# Designing a Minibinder Against the Porin Thermoregulatory Protein

The binder in this section covers a mostly helical face of the porin thermoregulatory protein from Enterobacteriaceae. At its centre lies a greasy ridge formed by the target's F39, L42, L43 and I46, with the polar or charged residues E35, Q36, R38 and Y45 around it. The target chain, which may be a single domain of the protein, was as follows.

Target: MFRLAANHSKQQPSKPCEAELTRVLLFTVLSNFLEQSRFIALLMYILRSSVRDSVCRIIQSDIQHYWNLRIVASSLCLSPSLLKKKLKNENTSYSQIVTECRMRYAVQMLLMDNKNITQVAQLCGYSSTSYFISVFKAFYGLTPLNYLAKQRQKVMW

The starting binder was an 83-residue minibinder. Its helix 1 and helix 3 supplied most of the contacts, and F8, in the loop before helix 1, packed on the target's I46.

Starting binder: NPASDDEFSEEEYRLLARETERFLRHVKAVGDQNDPLTRELLEALEKARVAVEQGASSDEIRALMRRILELMFAIQEARAAAQ

The predicted pose of the binder on its target:
């Protein structure tokens, strides 16, 4: 169980989601504070998954798959209305999570060197490259090409 | 009420109350009271203890506990940097 979770989180170059950060923090704290193991175990139990993080994991398992709200809710053993309510309570929405997942994956694909913008759009599940560019710019504030140029400047200083 | 699968059970509230109180006592006993991060941790633990006692929502309690975890990590980072 722990090995599977650690392996998946180690393979992603993009920012980890909140669940992955929480899991990493819990493992780090537990390994160094065995005396507080009961409290840390309680934190592991109550923080181990938010509904947002569970949705994120499902979408990331196959980013190109058609993940509508009903399919994801069924995978979580929830009704669509209950899933919407839970996500609203976490200050997010299903469409926002899908966009976040796709945009993080987009950055991963852009940084791999060998894909043009059209290929990246398709890999992220967009049928229109121009729509992908507009969503990317809305999310990151830059076009995909300008984003790449800025990242390469950081490496150069 | 089947409207929320995220709500803590009565047993979970009891466990939260007991373990939060126990950890709060531990930090009071062995924590560096002059350290600003330790003071923040104590304040967050008190706030969580009160929230649990008052039956605050599971989402509110989770947010408080996430803040506590972040403070524990920050204290650990500060200790590592001092070595």
């Amino acid at each position: 169980m722990f090995r599977l979770a650690a392996n998946h989180s180690k393979q992603q170059p993009s920012k980890p989601c909140e669940a992955e950060l929480t899991r990493v923090l819990l493992f780090t704290v537990l390994s160094n504070f065995l005396e507080q193991s009961r409290f840390i175990a309680l934190l592991m139990y109550i923080l181990r998954s938010s509904v947002r993080d569970s949705v994120c994991r499902i979408i990331q398992s196959d980013i190109q798959h058609y993940w509508n709200l009903r399919i994801v809710a069924s995978s979580l053993c929830l009704s669509p209305s209950l899933l919407k309510k839970k996500l609203k309570n976490e200050n997010t929405s299903y469409s926002q999570i899908v966009t976040e997942c796709r945009m993080r994956y987009a950055v991963q694909m852009l940084l791999m060197d060998n894909k043009n913008i059209t290929q990246v759009a398709q890999l992220c599940g967009y049928s229109s490259t121009s729509y992908f560019i507009s969503v990317f710019k809305a999310f990151y504030g830059l076009t995909p090409l300008n984003y790449l140029a800025k990242q390469r400047q950081k490496v150069m200083w | 009420n089947p409207a929320s699968d995220d709500e803590f059970s009565e047993e979970e509230y009891r466990l939260l109350a007991r373990e939060t109180e126990r950890f709060l006592r531990h930090v009071k006993a062995v924590g560096d009271q002059n350290d600003p991060l330790t003071r923040e941790l104590l304040e967050a633990l008190e706030k969580a203890r009160v929230a649990v006692e008052q039956g605050a929502s599971s989402d509110e309690i989770r947010a408080l506990m996430r803040r506590i975890l972040e403070l524990m990590f920050a204290i650990q980072e500060a200790r590592a940097a001092a070595q």

Every structure and every effect on binding reported here was computed by a structure prediction model that judged the interface; nothing was measured. Each candidate was compared with the reference, meaning the best design so far.

## 1. E12F, M65R, R66I and L69F

The candidate carrying E12F on helix 1 and M65R, R66I and L69F on helix 3 scored below the starting design, which stayed the reference. In that design E12 hydrogen-bonded to the target's Y45, M65 packed on F39, L43 and I46, R66 paired with E18, and L69 lay against L25, L26 and L43. The candidate's own pose was too uncertain to read. M65R probably hurt by bringing a charge to a greasy site, but the four effects cannot be separated.

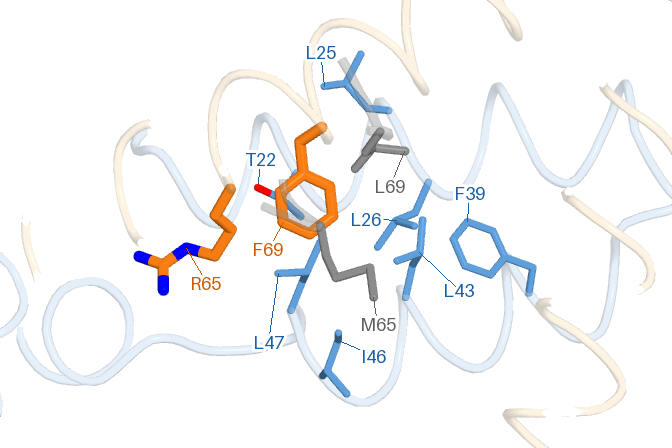
Close-up of L69F and M65R laid onto the earlier pose, with the old side chains gray, the new ones orange and target residues including L25, L26, F39, L43 and I46 blue. Dashes in these pictures mark polar contacts in a single prediction; the text counts only contacts that most of the models share.

## 2. E19Y

A single swap on helix 1, E19Y, scored level with the reference, which was kept. E19 had packed on the target's R38 and L42; Y19 touched both and added F39. The pose shifted, and binder R22 gave up its packing on R38 for a salt bridge with E35. H26 lost its hydrogen bond to Q36 but packed on N32, while M65 lost F39 and L45 gained it. These gains and losses may roughly have cancelled.

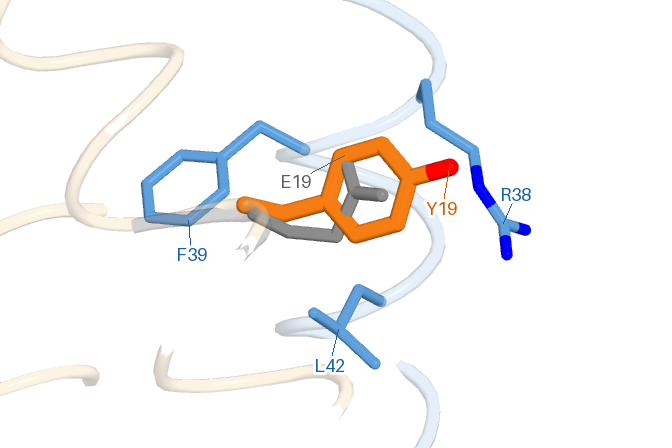
Close-up of E19Y, with the old binder laid onto the new pose and the target's R38, F39 and L42 drawn.

## 3. F73M

F73M, on helix 3, outperformed the reference in silico and became the new reference. F73 had packed on the target's L25 and T28, whereas M73 made no lasting contact. The pose moved: R22 formed a salt bridge with E35, F23 reached E35, and H26 exchanged its hydrogen bond to Q36 for one to N32. M65 lost F39. The benefit presumably came through the new pose rather than from M73 itself, but the contacts do not settle it, since E19Y had brought the same R22 salt bridge without a gain.

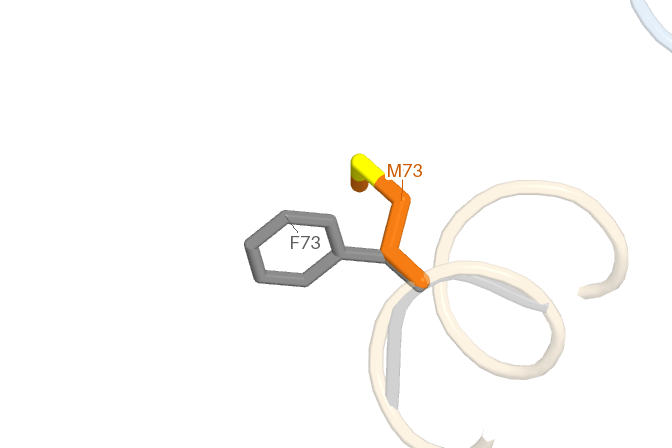
Close-up of F73M, with the old binder laid onto the new pose and no target residue close enough to be drawn.

## 4. D6E, E19Y, H26K and D59S

With D6E in the N-terminal loop, E19Y and H26K on helix 1 and D59S on helix 3, the candidate underperformed in silico, and the F73M design remained the reference. There, D6 and D59 touched nothing on the target. E19 held a salt bridge with R38 and packed on L42, while H26 hydrogen-bonded to N32 and packed on N32 and E35. No trustworthy pose showed what replaced these contacts. Losing the hydrogen bond of H26 may have contributed, though the swaps were not tested apart.

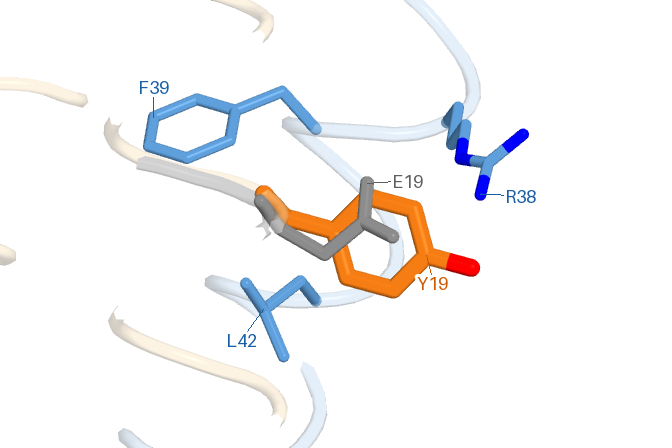
Close-up of E19Y laid onto the earlier pose, with the target's R38, F39 and L42 drawn.

## 5. P2R, R62H, M65I and I68L

This candidate combined P2R, near the N-terminus, with R62H, M65I and I68L on helix 3, and it scored far below the reference, which did not change. P2 had no target contact and I68 only grazed F39 and L43. R62, however, hydrogen-bonded to the backbone of I46 and packed on L47, and M65 packed on L43 and I46. The new arrangement could not be resolved. Both R62H and M65I shorten a long side chain, which may have weakened its reach, but the blame cannot be divided.

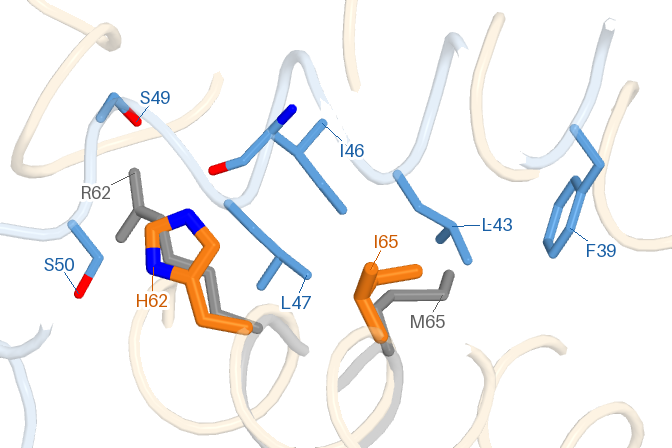
Close-up of R62H and M65I laid onto the earlier pose, with target residues including F39, L43, I46 and L47 drawn.

## 6. A3S, F23A, D59H and L69S

A3S in the loop, F23A on helix 1, and D59H and L69S on helix 3 together gave a candidate that scored below the reference, so none was carried forward. A3 and D59 lay clear of the target. F23 packed on E35, Q36 and F39, and L69 on L43. The model offered no dependable pose for the replacements. Two bulky hydrophobic side chains had been cut down to small ones, a likely reason for the drop, though the set does not show which mattered more.

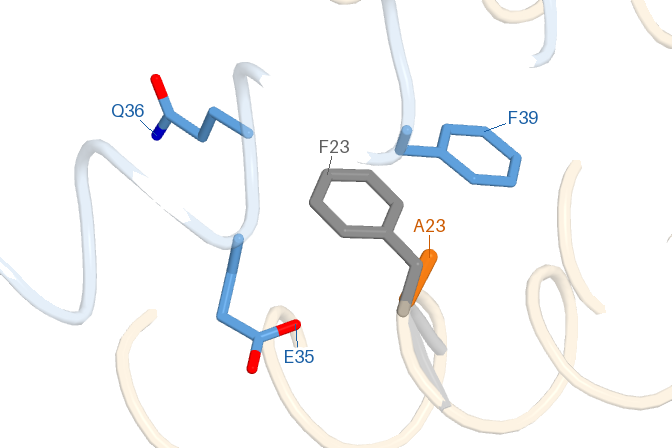
Close-up of F23A laid onto the earlier pose, with the target's E35, Q36 and F39 drawn.

## 7. M65F and E77A

Paired on helix 3, M65F and E77A underperformed the reference in silico, and it stood. M65 had packed on the target's L43 and I46, while E77 had no steady contact. The variant's pose was not predicted with confidence. Phenylalanine is as greasy as methionine but more rigid, so a poorer fit is one possible reason; the pair does not prove it.

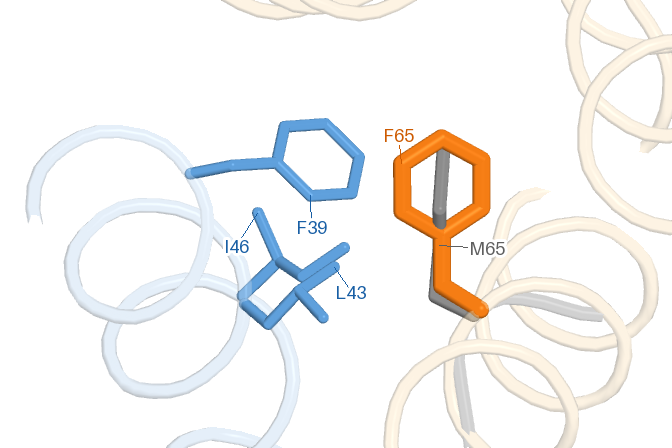
Close-up of M65F laid onto the earlier pose, with the target's F39, L43 and I46 drawn.

## 8. A3P, E19Y, Q76N and E77A

A3P in the loop, E19Y on helix 1, and Q76N and E77A on helix 3 made a candidate that scored far above the reference, and all four swaps were carried forward. P3, like A3, touched nothing. E19 gave up its salt bridge with R38, and Y19 packed on F39 and L42. Q76 had been idle, whereas N76 hydrogen-bonded to Q36 and to the backbone of S75 and packed on S75. A77 came lightly against I58, W67, I71 and S75, where E77 had made no contact. The pose also shifted: D6 formed a salt bridge with R48 and E12 reached I46, while L15 lost L42 and M65 lost I46. The new contacts of N76 may explain part of the gain, but the four swaps were not separated.

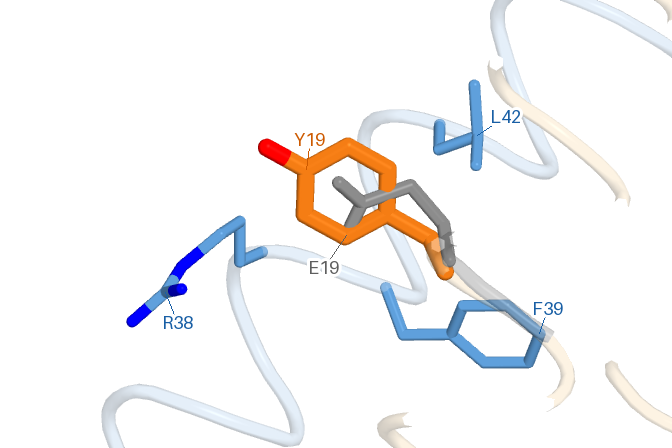
Close-up of E19Y, with the old binder laid onto the new pose and the target's R38, F39 and L42 drawn.

## 9. S4D and D6E

Two loop swaps, S4D and D6E, left the predicted score about where it was, and the reference was retained. D4 made no contact, as S4 had made none. D6 had held a salt bridge with the target's R48, and E6 did not keep it. That the score held suggests this bridge, at the edge of the interface, contributed little on its own.

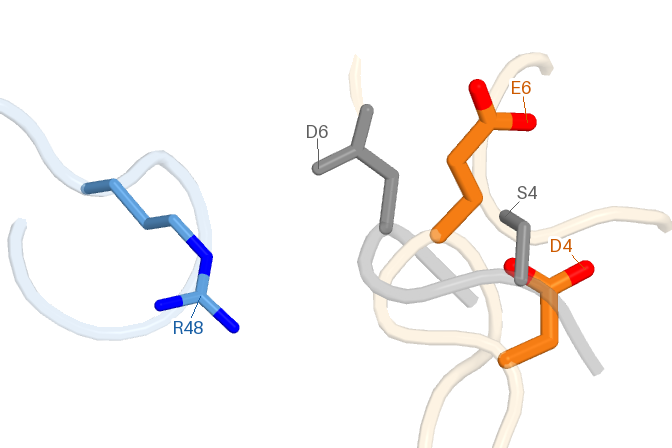
Close-up of D6E and S4D, with the target's R48 drawn.

## 10. D6E and E70D

D6E returned, now with E70D on helix 3, and the candidate scored above the reference; both swaps were carried forward. This time E6 kept the salt bridge with the target's R48, and D70 kept the one E70 had made with R57. Binder R62 no longer sat close to the like-charged R48. Easing that repulsion may have helped, but the contacts were otherwise nearly unchanged and do not fully account for the gain.

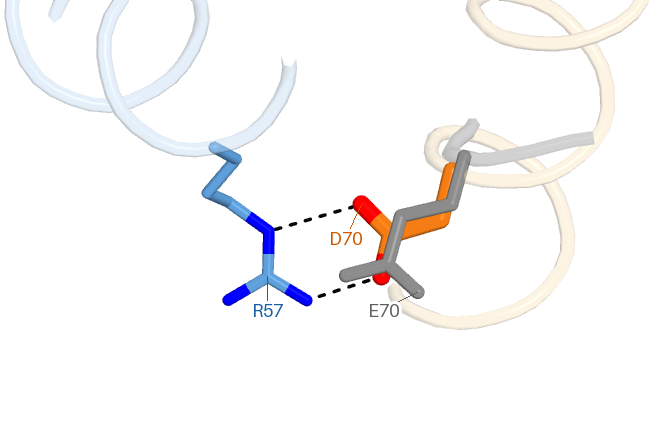
Close-up of E70D, with the target's R57 drawn.

## 11. F23R and A80T

F23R on helix 1 and A80T on helix 3 matched the reference in silico without displacing it. F23 had packed on E35, Q36 and F39. R23 still packed on Q36 and F39, formed a salt bridge with E35 and hydrogen-bonded to N32, but R22 lost its own bridge to E35. T80 kept the packing of A80 on I71 and added S74, with a hydrogen bond. One acidic residue had passed from one binder arginine to the other, which may be why little was gained.

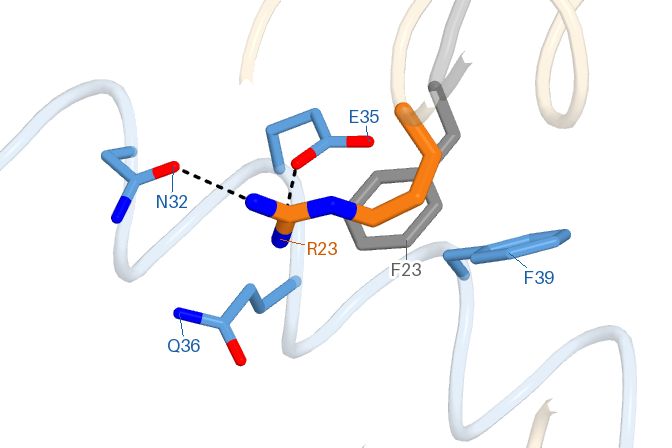
Close-up of F23R, with the target's N32, E35, Q36 and F39 drawn.

## 12. F8W

In the loop before helix 1, F8W scored on a par with the reference, which was left as it was. Both aromatic side chains packed on the target's I46. W8 also hydrogen-bonded to the backbone of I46, and M65 gained L47. The shared greasy contact with I46 probably matters most here, since the extra bond brought no visible benefit.

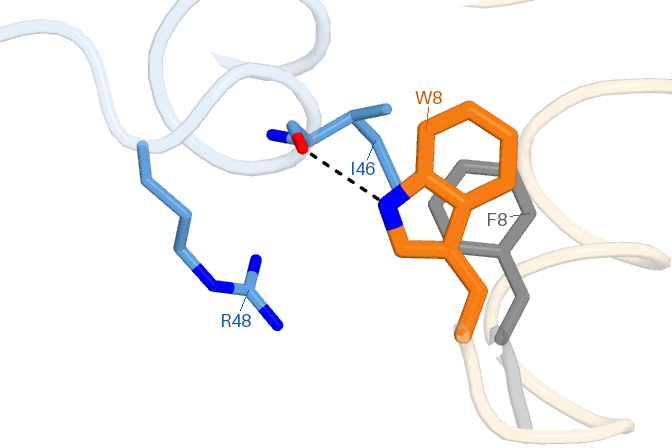
Close-up of F8W, with the target's I46 and R48 drawn.

## 13. E12W and D70N

E12W on helix 1 and D70N on helix 3 together scored far below the reference, and neither was kept. W12 packed on L42, Y45 and I46 but lost the hydrogen bond E12 had made to Y45. N70 lost the salt bridge with R57 and touched nothing. R62 regained a hydrogen bond to the backbone of I46, and M65 its packing there, without rescuing the score. Removing the negative charge opposite R57 is a likely cause, though E12W may share it.

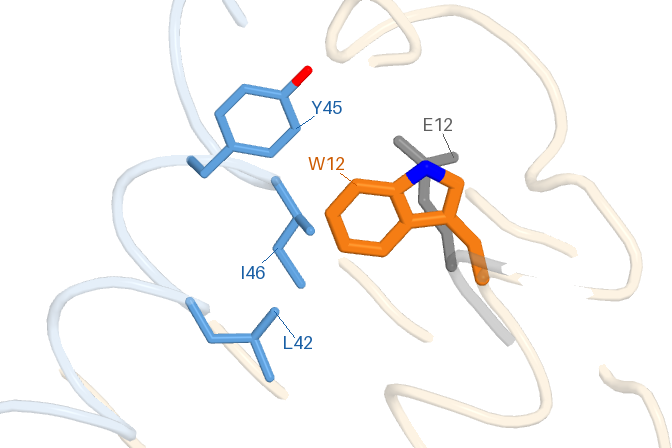
Close-up of E12W, with the old binder laid onto the new pose and the target's L42, Y45 and I46 drawn.

## 14. L15Y and M73D

The candidate with L15Y on helix 1 and M73D on helix 3 fell far below the reference in silico, so the reference held. L15 had only brushed L42. M73, idle when first introduced, now packed on the target's S54, I58, S75 and L76. No firm pose emerged for the variant. A negative charge beside I58 and L76 is a plausible reason for the loss, with the share of L15Y unknown.

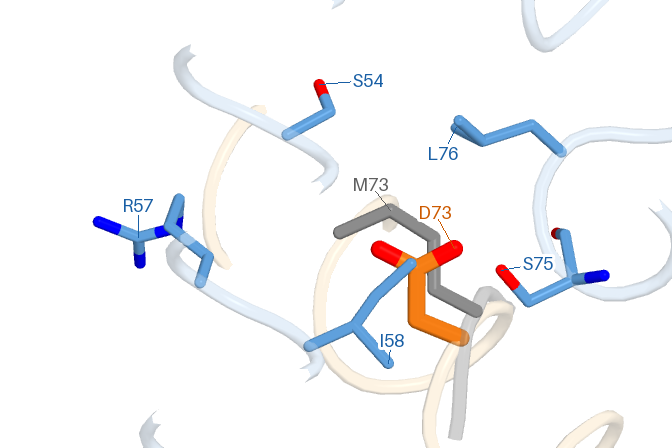
Close-up of M73D laid onto the earlier pose, with the target's S54, R57, I58, S75 and L76 drawn.

## 15. N76D

N76D, a lone swap on helix 3, scored far below the reference, which stayed in place. N76 had hydrogen-bonded to the target's Q36 and to the backbone of S75, and had packed on S75. How D76 would sit was left unclear. The two side chains are nearly the same size, so the added negative charge is the likely culprit.

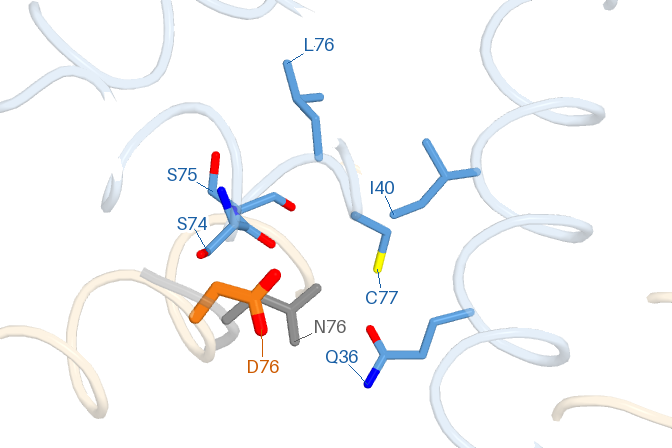
Close-up of N76D laid onto the earlier pose, with target residues including Q36, S74, S75 and L76 drawn.

## 16. E12L, H26N, D70K and A81V

E12L and H26N on helix 1, joined by D70K and A81V on helix 3, underperformed the reference by a wide margin in silico, and it was unchanged. E12 hydrogen-bonded to Y45, H26 did so to N32, D70 bridged to R57, and A81 just met I71. The replacements had no clear predicted placement. D70K would set a positive charge against the target's R57, a probable source of repulsion, but the other swaps may also have cost something.

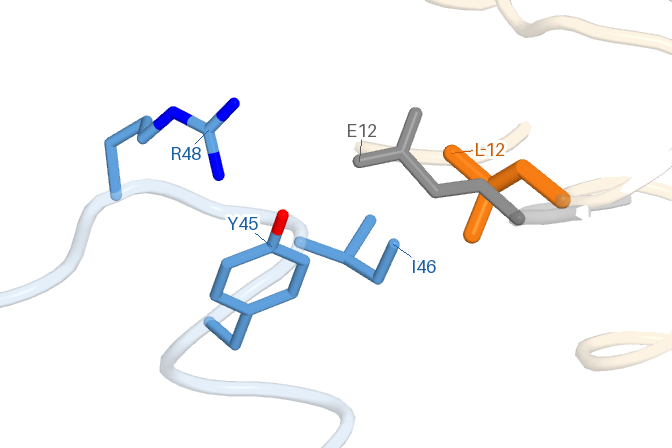
Close-up of E12L laid onto the earlier pose, with the target's Y45, I46 and R48 drawn.

## 17. H26K, R66K, I68F and A81S

H26K on helix 1, with R66K, I68F and A81S on helix 3, gave a candidate far below the reference, which again remained. H26 had bonded to N32, R66 packed on L47 and R57 despite sharing the charge of R57, I68 packed on L43, and A81 lightly met I71. The candidate's pose could not be relied on. The bulk of I68F may have fitted poorly against L43, but nothing isolates it.

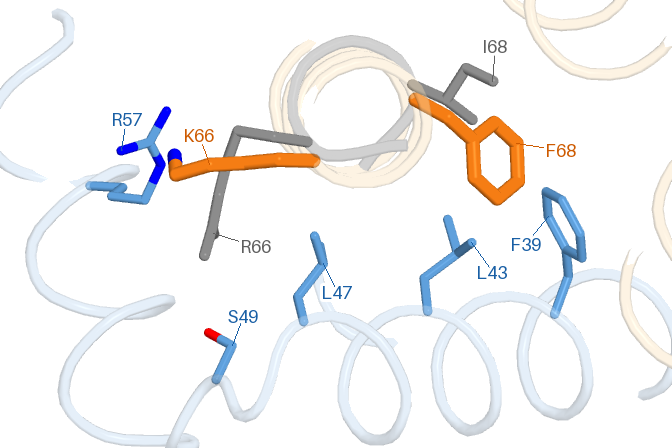
Close-up of R66K and I68F laid onto the earlier pose, with target residues including F39, L43, L47 and R57 drawn.

## 18. M73Q

M73Q, alone on helix 3, scored below the reference. Q73 still packed on the target's I58, S75 and L76 but lost S54. A polar side chain probably suits I58 and L76 less well than methionine does.

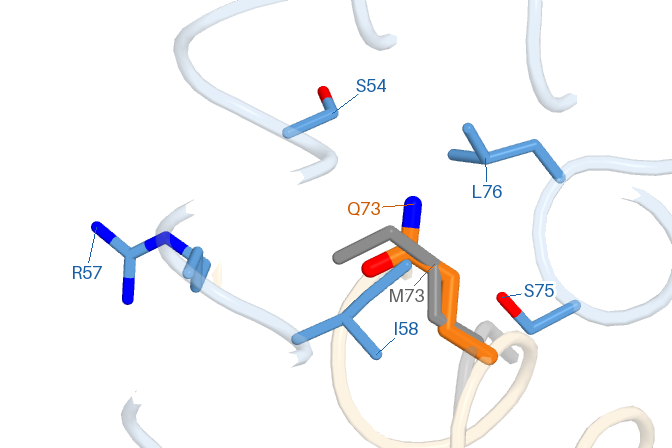
Close-up of M73Q, with the target's S54, R57, I58, S75 and L76 drawn.

## The best design

The best design overall was therefore the reference set by D6E and E70D. It differed from the starting binder by A3P, D6E, E19Y, E70D, F73M, Q76N and E77A, and it scored far above that binder, with a confidently predicted interface.

Final binder: NPPSDEEFSEEEYRLLARYTERFLRHVKAVGDQNDPLTRELLEALEKARVAVEQGASSDEIRALMRRILDLMMAINAARAAAQ

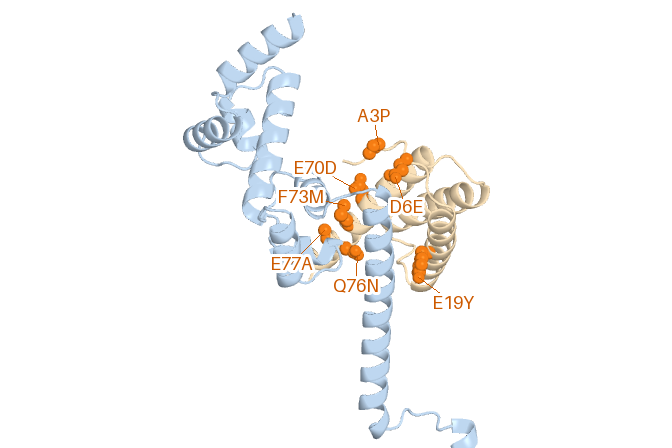
The whole final complex, with the target pale blue, the binder pale orange and the side chains that differ from the start shown as orange spheres.

## What this target wants from a binder

The predictions favor a greasy centre. Against the target's F39, L42, L43 and I46, the final design set F8, L16, Y19, M65, I68 and L69. An aromatic residue served at position 8, as phenylalanine or tryptophan. Methionine looks best at 65, where arginine, isoleucine and phenylalanine all appeared in losing sets, though never alone.

Around that centre, charge should be matched. An acid at 70 facing R57 was favored, and both sets that removed it scored far lower, each with other swaps present. An arginine at 22 or 23 can pair with E35. The salt bridge from position 6 to R48 seems optional. E12 and H26, which hydrogen-bond to Y45 and N32, are best left alone, although their replacements were only tested in company.

The clearest lessons concern the end of helix 3. Position 76 wants a neutral asparagine near Q36 and S75, not an aspartate, and position 73 wants methionine against I58 and L76 rather than a polar glutamine; both were tested singly. The predictions thus advise against placing charge or added polarity on greasy ground, and against trimming the large side chains that cover it.